User: A phenylalanine sits just ahead of the glycine-rich tail of the sulfur carrier protein ThiS from Veillonella montpellierensis. How does an 86-residue minibinder meet the surface around it?

Target: MKDECTLRINGQMYSYSILLEQLGYDQEKSITLEQLIIGLGYRLERVAVEYNGNIVKRDVWNHTLVVAGSIIEIVSFVGGG

Starting binder: EEEEEEELVIIFIVDDQYLAARIEGGEVVEQATLSEAEVEEAARKYGIPTEQVRYDFGELLDRLVDEGREREARALFRFIRDYLRR

Here is the predicted structure of the unmutated complex.
Amino acid sequence: MKDECTLRINGQMYSYSILLEQLGYDQEKSITLEQLIIGLGYRLERVAVEYNGNIVKRDVWNHTLVVAGSIIEIVSFVGGG
Amino acid sequence: EEEEEEELVIIFIVDDQYLAARIEGGEVVEQATLSEAEVEEAARKYGIPTEQVRYDFGELLDRLVDEGREREARALFRFIRDYLRR
């Protein structure tokens, strides 16, 4: 029940607990931004993240817990010639 | 809030393209795609160090945040997000 909150990622709404299950994470724990980015299939060196309106540096992603109700924007930028 | 925000002119790389952006008051007010020759001229004109024009988008954002320029970082992020959707 306490894990029934949602996340909005790139404009899409997800149930937090269902997302964690789909990504193979423990549904009773919050995950970090790093875990979310990896779980969604991104490469850490090729994305930038806005977390609840703030740009979050790469070096703190493994220390930033994803709070239920958060709004997350992820932009992938790669040289694709 | 009534104080004028400092102008920021930056050159950076996204998806193998050179972009120049002018940011004022937390908004991107001008942008252009530059050729290599145009990059050298723009960097010289605005005093932008050569190593700075090699930053990719992610490195540039991290630097802006480190410098306390969160408004500019947010503006640039959202601009590029929308740019890449096209």

Reply: All structures and binding outcomes here are computed, not measured. That residue, the target's Phe77, touches the binder's Phe57. The binder has its own Phe77, on helix 4, lying against target Ala48, Val49, Glu50, Ile55, Glu73 and Val75. Binder Arg78 and Arg81 pair with target Glu50 and Glu73, while helix 3 covers target Ile55 and Lys57.

User: Starting from that binder as the running best, is binding gained or reduced with glutamine in place of Phe57, leucine in place of Ala73 and glycine in place of Arg81?

Reply: Predicted binding is greatly reduced, and the binder sits differently. Gln57 only grazes target Phe77, and Gly81 has no side chain to pair with target Glu73 or cover Val75. Either loss could contribute.

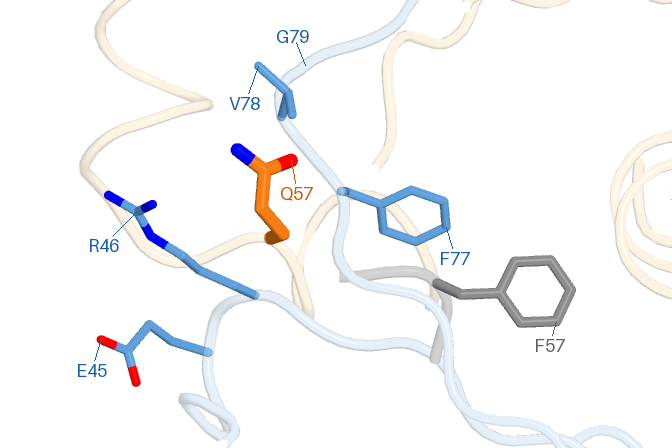
Glutamine in place of Phe57 near target Phe77, with the old binder overlaid on the new arrangement (old side chain gray, new orange, target residues blue). The close-ups each come from a single predicted structure, whose polar contacts are dashed; the text goes by what most predictions agree on, which may be fewer bonds.

User: True or false: isoleucine in place of Leu61, valine in place of Ala73 and leucine in place of Arg81 make binding less tight.

Reply: True, far less tight by prediction, with no reliable placement. Leu81 cannot form a salt bridge, and the branched Ile61 and Val73 may suit their helices poorly where they faced target Ile55.

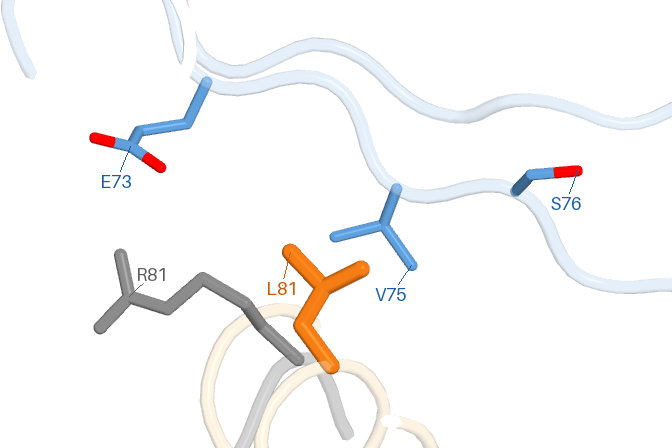
Leucine in place of Arg81 near target Glu73 and Val75, overlaid on the earlier complex.

User: With leucine in place of Asp15, methionine in place of Val65, glutamine in place of Arg74 and aspartate in place of Phe77, does the binder hold on any differently?

Reply: Yes, its predicted hold is much weaker, and its position is uncertain. Of the four mutations, Asp77 is the likeliest cause, putting negative charge on a largely nonpolar patch beside target Glu50.

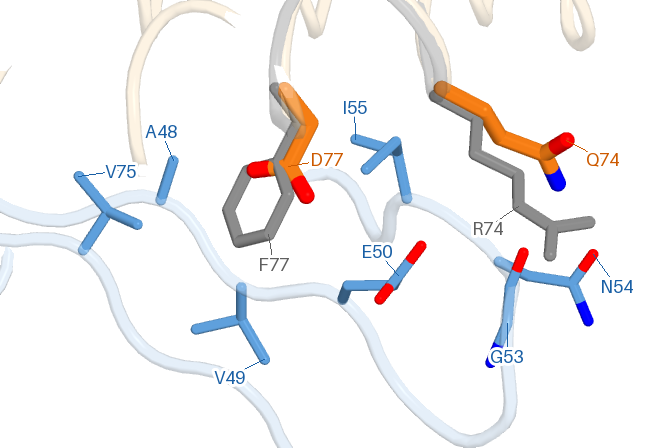
Aspartate in place of Phe77 and glutamine in place of Arg74 near target Glu50 and Ile55, overlaid on the earlier complex.

User: Is binding gained or reduced with asparagine in place of Asp15 and glycine in place of Asp16?

Reply: Neither, in the prediction. Both loop aspartates only brushed the target's tail. Asn15 now hydrogen-bonds to the backbone of target Val78, without evident benefit, and the pair is not kept.

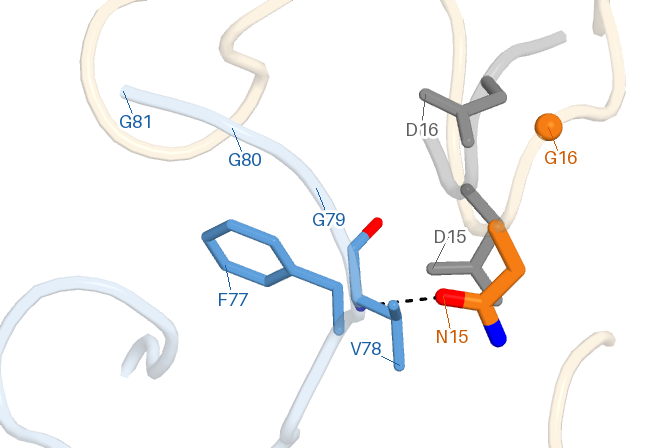
Asparagine in place of Asp15 and glycine in place of Asp16 beside target Val78 and Gly79.

User: True or false: valine in place of Ile10 and leucine in place of Ala20 weaken binding.

Reply: False; predicted binding is tighter, and this becomes the running best. Neither strand position has a lasting target contact before or after. Better packing within the binder is possible, but unproven.

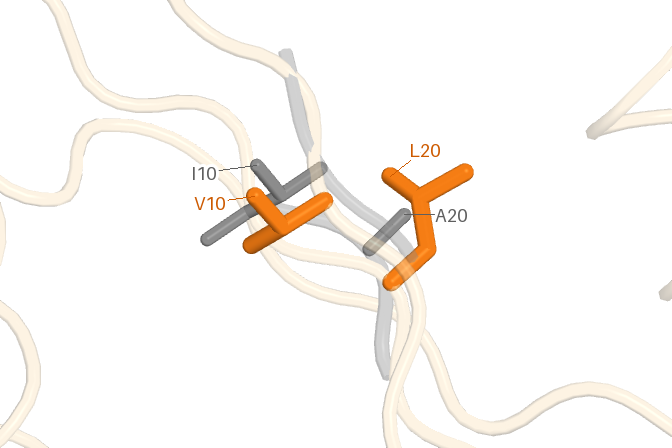
Valine in place of Ile10 and leucine in place of Ala20, with no target residue close enough to draw.

User: Do asparagine in place of Asp15 and alanine in place of Glu41 change the hold?

Reply: Not really, by prediction, so neither is kept. Binder Asp15 by now hydrogen-bonds to the backbone of target Phe77 and Gly79, and Asn15 trades that for Val78. Ala41 makes no contact.

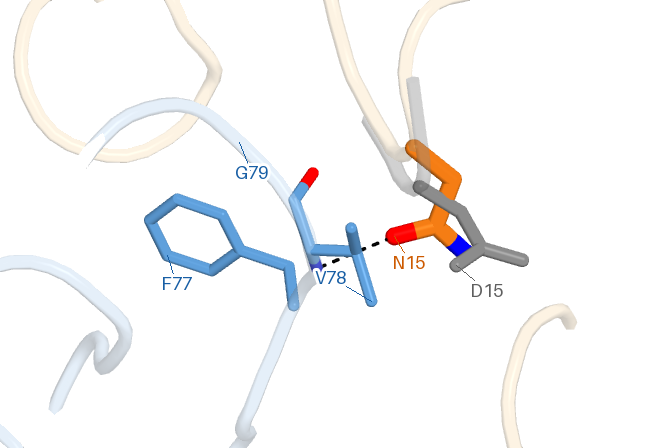
Asparagine in place of Asp15 beside target Phe77, Val78 and Gly79.

User: Is binding gained or reduced with arginine in place of Glu6, asparagine in place of Asp15 and glutamate in place of Ala32?

Reply: Neither; computed binding is about level, and the running best stays. Only Asn15 reaches the target, again at Val78. As in the previous round, binder Asp62 loses its salt bridge to target Arg58, which suggests that pairing is dispensable.

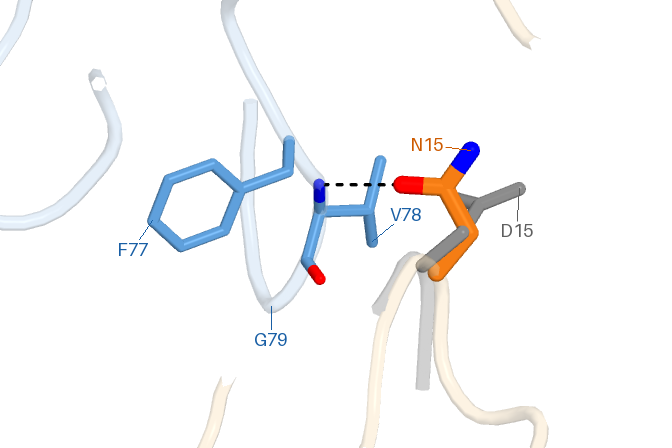
Asparagine in place of Asp15 near target Phe77, Val78 and Gly79.

User: True or false: binding is less tight with glutamate in place of Asp56, tryptophan in place of Asp62, threonine in place of Arg78 and phenylalanine in place of Leu84.

Reply: True, the predicted drop is large. Trp62 lies across target Ile55, Val56 and Lys57, but binder positions 56 and 84 leave target Phe77, and Thr78 gives up the salt bridge to target Glu50. The added bulk apparently cannot compensate.

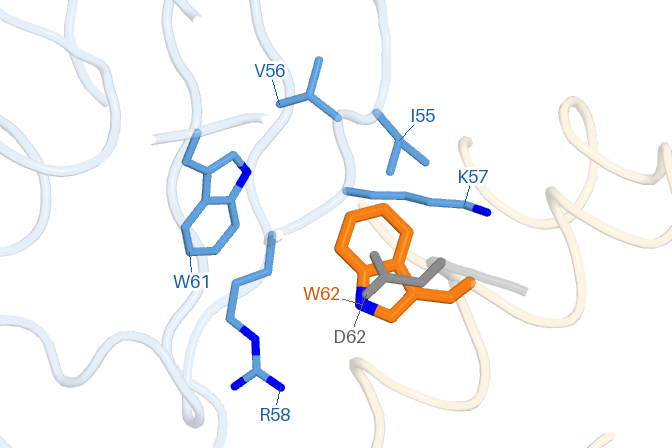
Tryptophan in place of Asp62 near target Ile55, Val56 and Lys57.

User: Does the hold change with serine in place of Glu1, arginine in place of Glu27 and leucine in place of Phe57?

Reply: Yes, it is predicted to hold on better, and all three carry forward. Leu57 still rests against target Phe77, though no longer Ala48, so a ring seems unnecessary here. The other two make no contact but reduce the binder's negative charge, and the credit cannot be divided.

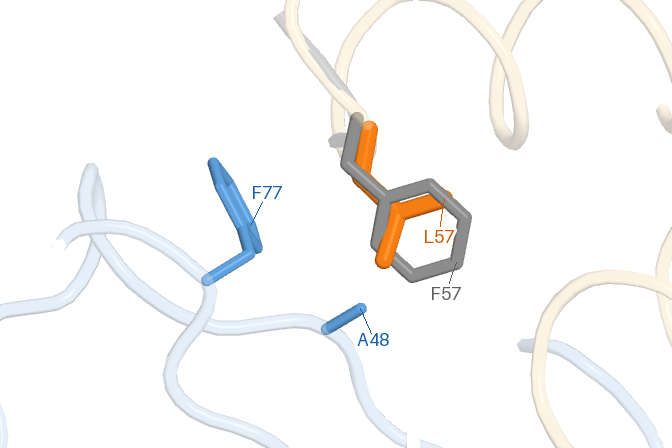
Leucine in place of Phe57 beside target Ala48 and Phe77.

User: Is binding gained or reduced with tyrosine in place of Leu57 and isoleucine in place of Phe77?

Reply: Sharply reduced in the prediction, with no dependable arrangement. Isoleucine is nonpolar but probably cannot span the patch from target Ala48 to Val75 as the flat ring did. Tyr57 also brings a hydroxyl to a nonpolar contact.

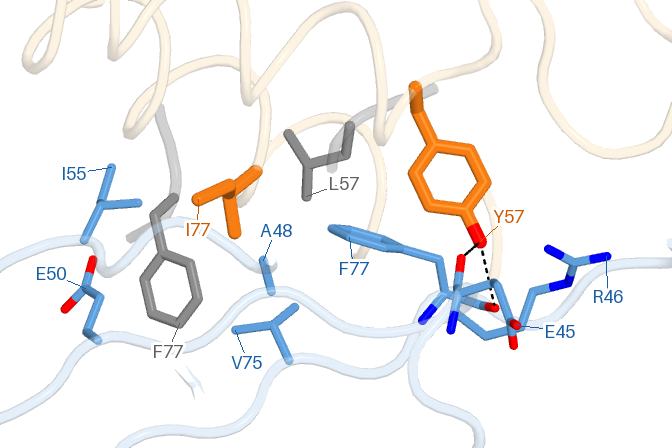
Isoleucine in place of Phe77 and tyrosine in place of Leu57 near target Ala48, Ile55, Val75 and Phe77.

User: True or false: asparagine in place of Phe77 and phenylalanine in place of Ile80 weaken binding.

Reply: True, predicted binding is far weaker, and the binder cannot be placed with confidence. Small, polar Asn77 likely leaves that same patch uncovered. A ring at position 80, where isoleucine only skimmed target Val75, does not rescue it.

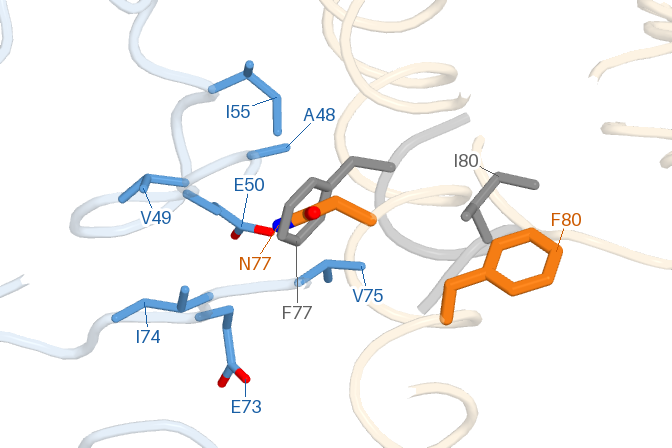
Asparagine in place of Phe77 and phenylalanine in place of Ile80 near target Glu50, Ile55 and Val75.

User: Is the hold any different with leucine in place of Gly58, alanine in place of Asp62 and glutamine in place of Arg78?

Reply: Yes, it loses much of its predicted hold. Leu58 gains contact with target Ala48 and Phe77, but Ala62 no longer bonds to target Arg58, and Gln78 offers target Glu50 only a neutral hydrogen bond. Binder Asp15 also shifts along the tail, perhaps because the leucine crowds the interface.

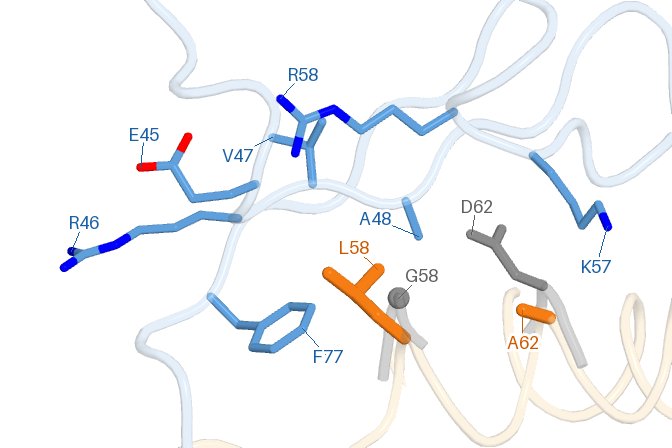
Leucine in place of Gly58 and alanine in place of Asp62 near target Ala48, Lys57, Arg58 and Phe77.

User: Is binding gained or reduced with glutamine in place of Glu59 and lysine in place of Arg81?

Reply: Neither, as modelled, and the pair is not adopted. Lys81 keeps the salt bridge to target Glu73 and the contact with Val75, adding a hydrogen bond to Asn10. Either long, positive side chain seems to serve. Position 59 stays marginal.

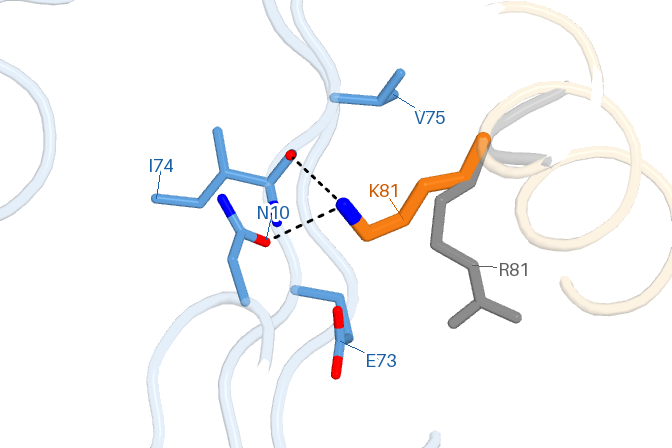
Lysine in place of Arg81 near target Asn10, Glu73 and Val75.

User: True or false: binding is less tight with glutamine in place of Glu59, glutamate in place of Asp62, threonine in place of Ala73 and valine in place of Arg81.

Reply: True, it is predicted to be weaker. Val81 scarcely reaches target Glu73 or Val75, although binder Arg85 takes over the salt bridge. Glu62 and Thr73 keep touching target Lys57 and Ile55 respectively, but binder Leu61 loses Ile55, so several changes may contribute.

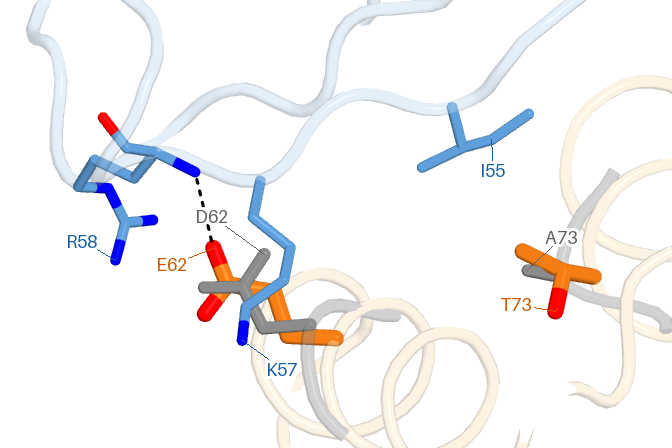
Glutamate in place of Asp62 and threonine in place of Ala73 near target Ile55, Lys57 and Arg58.

User: Does the hold change with isoleucine in place of Leu57, phenylalanine in place of Leu61, leucine in place of Phe77 and tyrosine in place of Ile80?

Reply: Yes, the modelled hold is far weaker. Leu77 loses target Val49, Glu50, Ile55 and Glu73. The new rings both reach target Phe77, but the binder shifts and its Asp15 lets go of the tail. Rings elsewhere seem a poor substitute for the original.

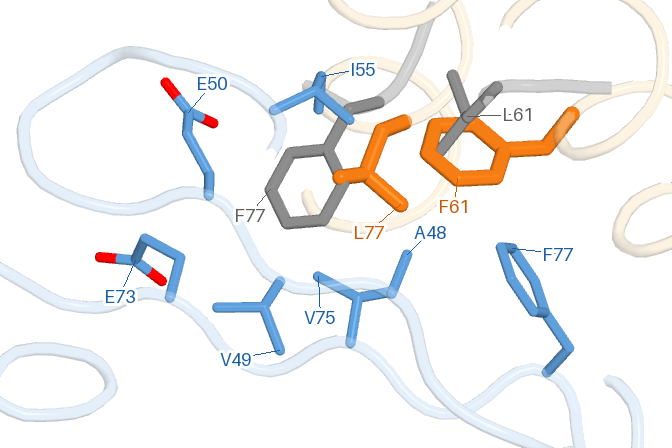
Leucine in place of Phe77 and phenylalanine in place of Leu61 near target Ala48, Ile55, Val75 and Phe77.

User: Is binding gained or reduced with asparagine in place of Asp15, lysine in place of Glu24, alanine in place of Glu30 and alanine in place of Val53?

Reply: Gained, by prediction, and this becomes the running best. Asn15 keeps the bonds to the backbone of target Phe77 and Gly79 and adds Val78, while binder Val14 settles against target Phe77. The other three make no contact. Since Asn15 brought no gain in earlier rounds, the credit belongs to the combination.

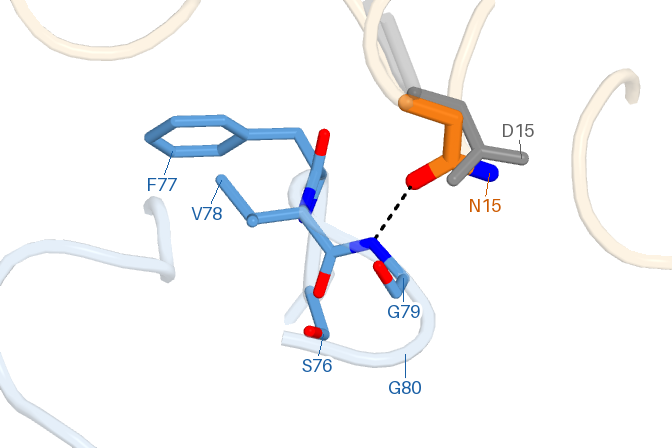
Asparagine in place of Asp15 along target Phe77, Val78 and Gly79.

User: True or false: tyrosine in place of Leu61, alanine in place of Val65, leucine in place of Ala73 and tryptophan in place of Leu84 weaken binding.

Reply: True, and by a large predicted margin. Positions 61 and 65 both lose target Ile55. Trp84 lies along the target's tail, where binder Val14 and Asn15 lose contacts, so it may be displacing them.

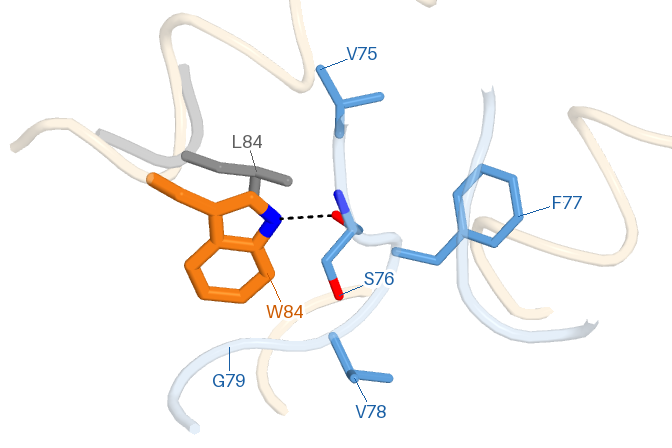
Tryptophan in place of Leu84 near target Ser76, Phe77, Val78 and Gly79.

User: Does the binder hold differently with tyrosine in place of Asn15, isoleucine in place of Leu57, glutamine in place of Phe77 and tryptophan in place of Arg81?

Reply: Yes, it is predicted to hold far worse, with no trustworthy placement. Gln77 removes the ring from the nonpolar patch and Trp81 removes the charge facing target Glu73, both plausible causes.

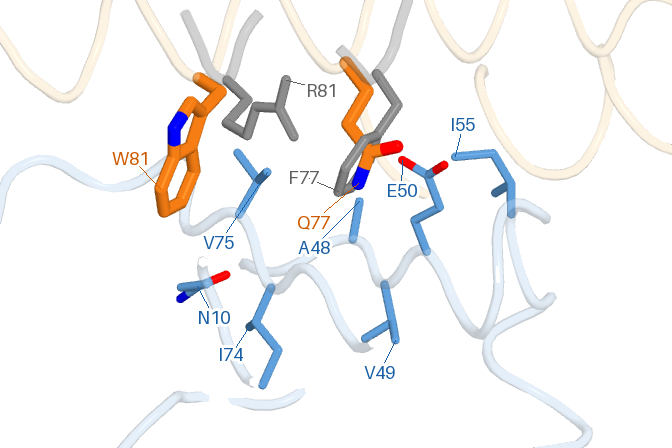
Glutamine in place of Phe77 and tryptophan in place of Arg81 near target Glu50, Ile55 and Val75.

User: Is binding gained or reduced with glutamine in place of Asp56, aspartate in place of Glu70 and leucine in place of Phe77?

Reply: Greatly reduced, in the prediction. Leu77 retains target Ala48, Ile55 and Val75 but misses Val49, Glu50 and Glu73, suggesting that it covers too little. Gln56 also leaves target Phe77, while position 70 makes no contact.

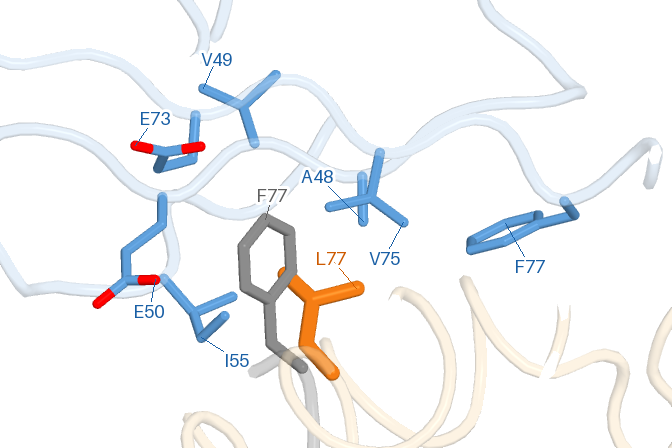
Leucine in place of Phe77 near target Ala48, Glu50, Ile55 and Val75.

User: Which design is best overall?

Reply: The one carrying Ser1, Val10, Asn15, Leu20, Lys24, Arg27, Ala30, Ala53 and Leu57. It is predicted to bind far better than the start, with a confidently modelled interface.

Final binder: SEEEEEELVVIFIVNDQYLLARIKGGRVVAQATLSEAEVEEAARKYGIPTEQARYDLGELLDRLVDEGREREARALFRFIRDYLRR

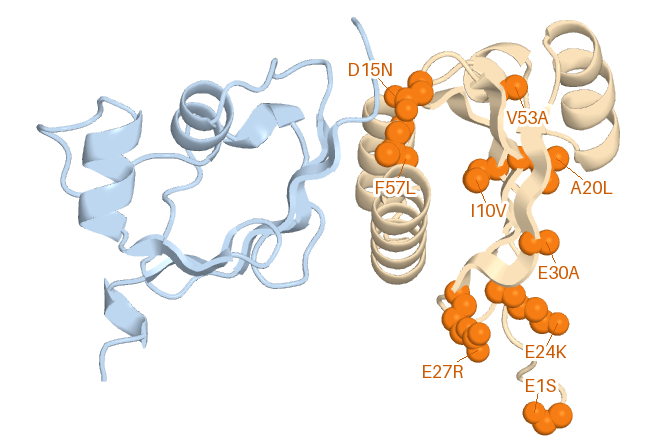
The final complex, with the target pale blue, the binder pale orange and side chains that differ from the start as orange spheres.

User: What does this target want from a binder?

Reply: The predictions favor phenylalanine at binder position 77, covering the patch around target Ala48, Ile55 and Val75. Every variant replacing it fares far worse, though always alongside other mutations. They also favor long, positive side chains beside it: arginine at 78 for target Glu50, and arginine or lysine at 81 for target Glu73.

Binder Leu61, Val65 and Ala73 supply compact nonpolar cover for target Ile55, while Asp62 and Asp66 face target Lys57. Binder Val14, Asp56 and Leu57 meet the target's Phe77, and Asn15 bonds to the tail's backbone. Mutations away from the interface feature in every gain, for reasons the contacts leave open.

The predictions argue against losing the ring or those positive charges, and against adding bulk at binder positions 58, 61, 62, 73, 80 and 84, where new contacts repeatedly come with the loss of existing ones.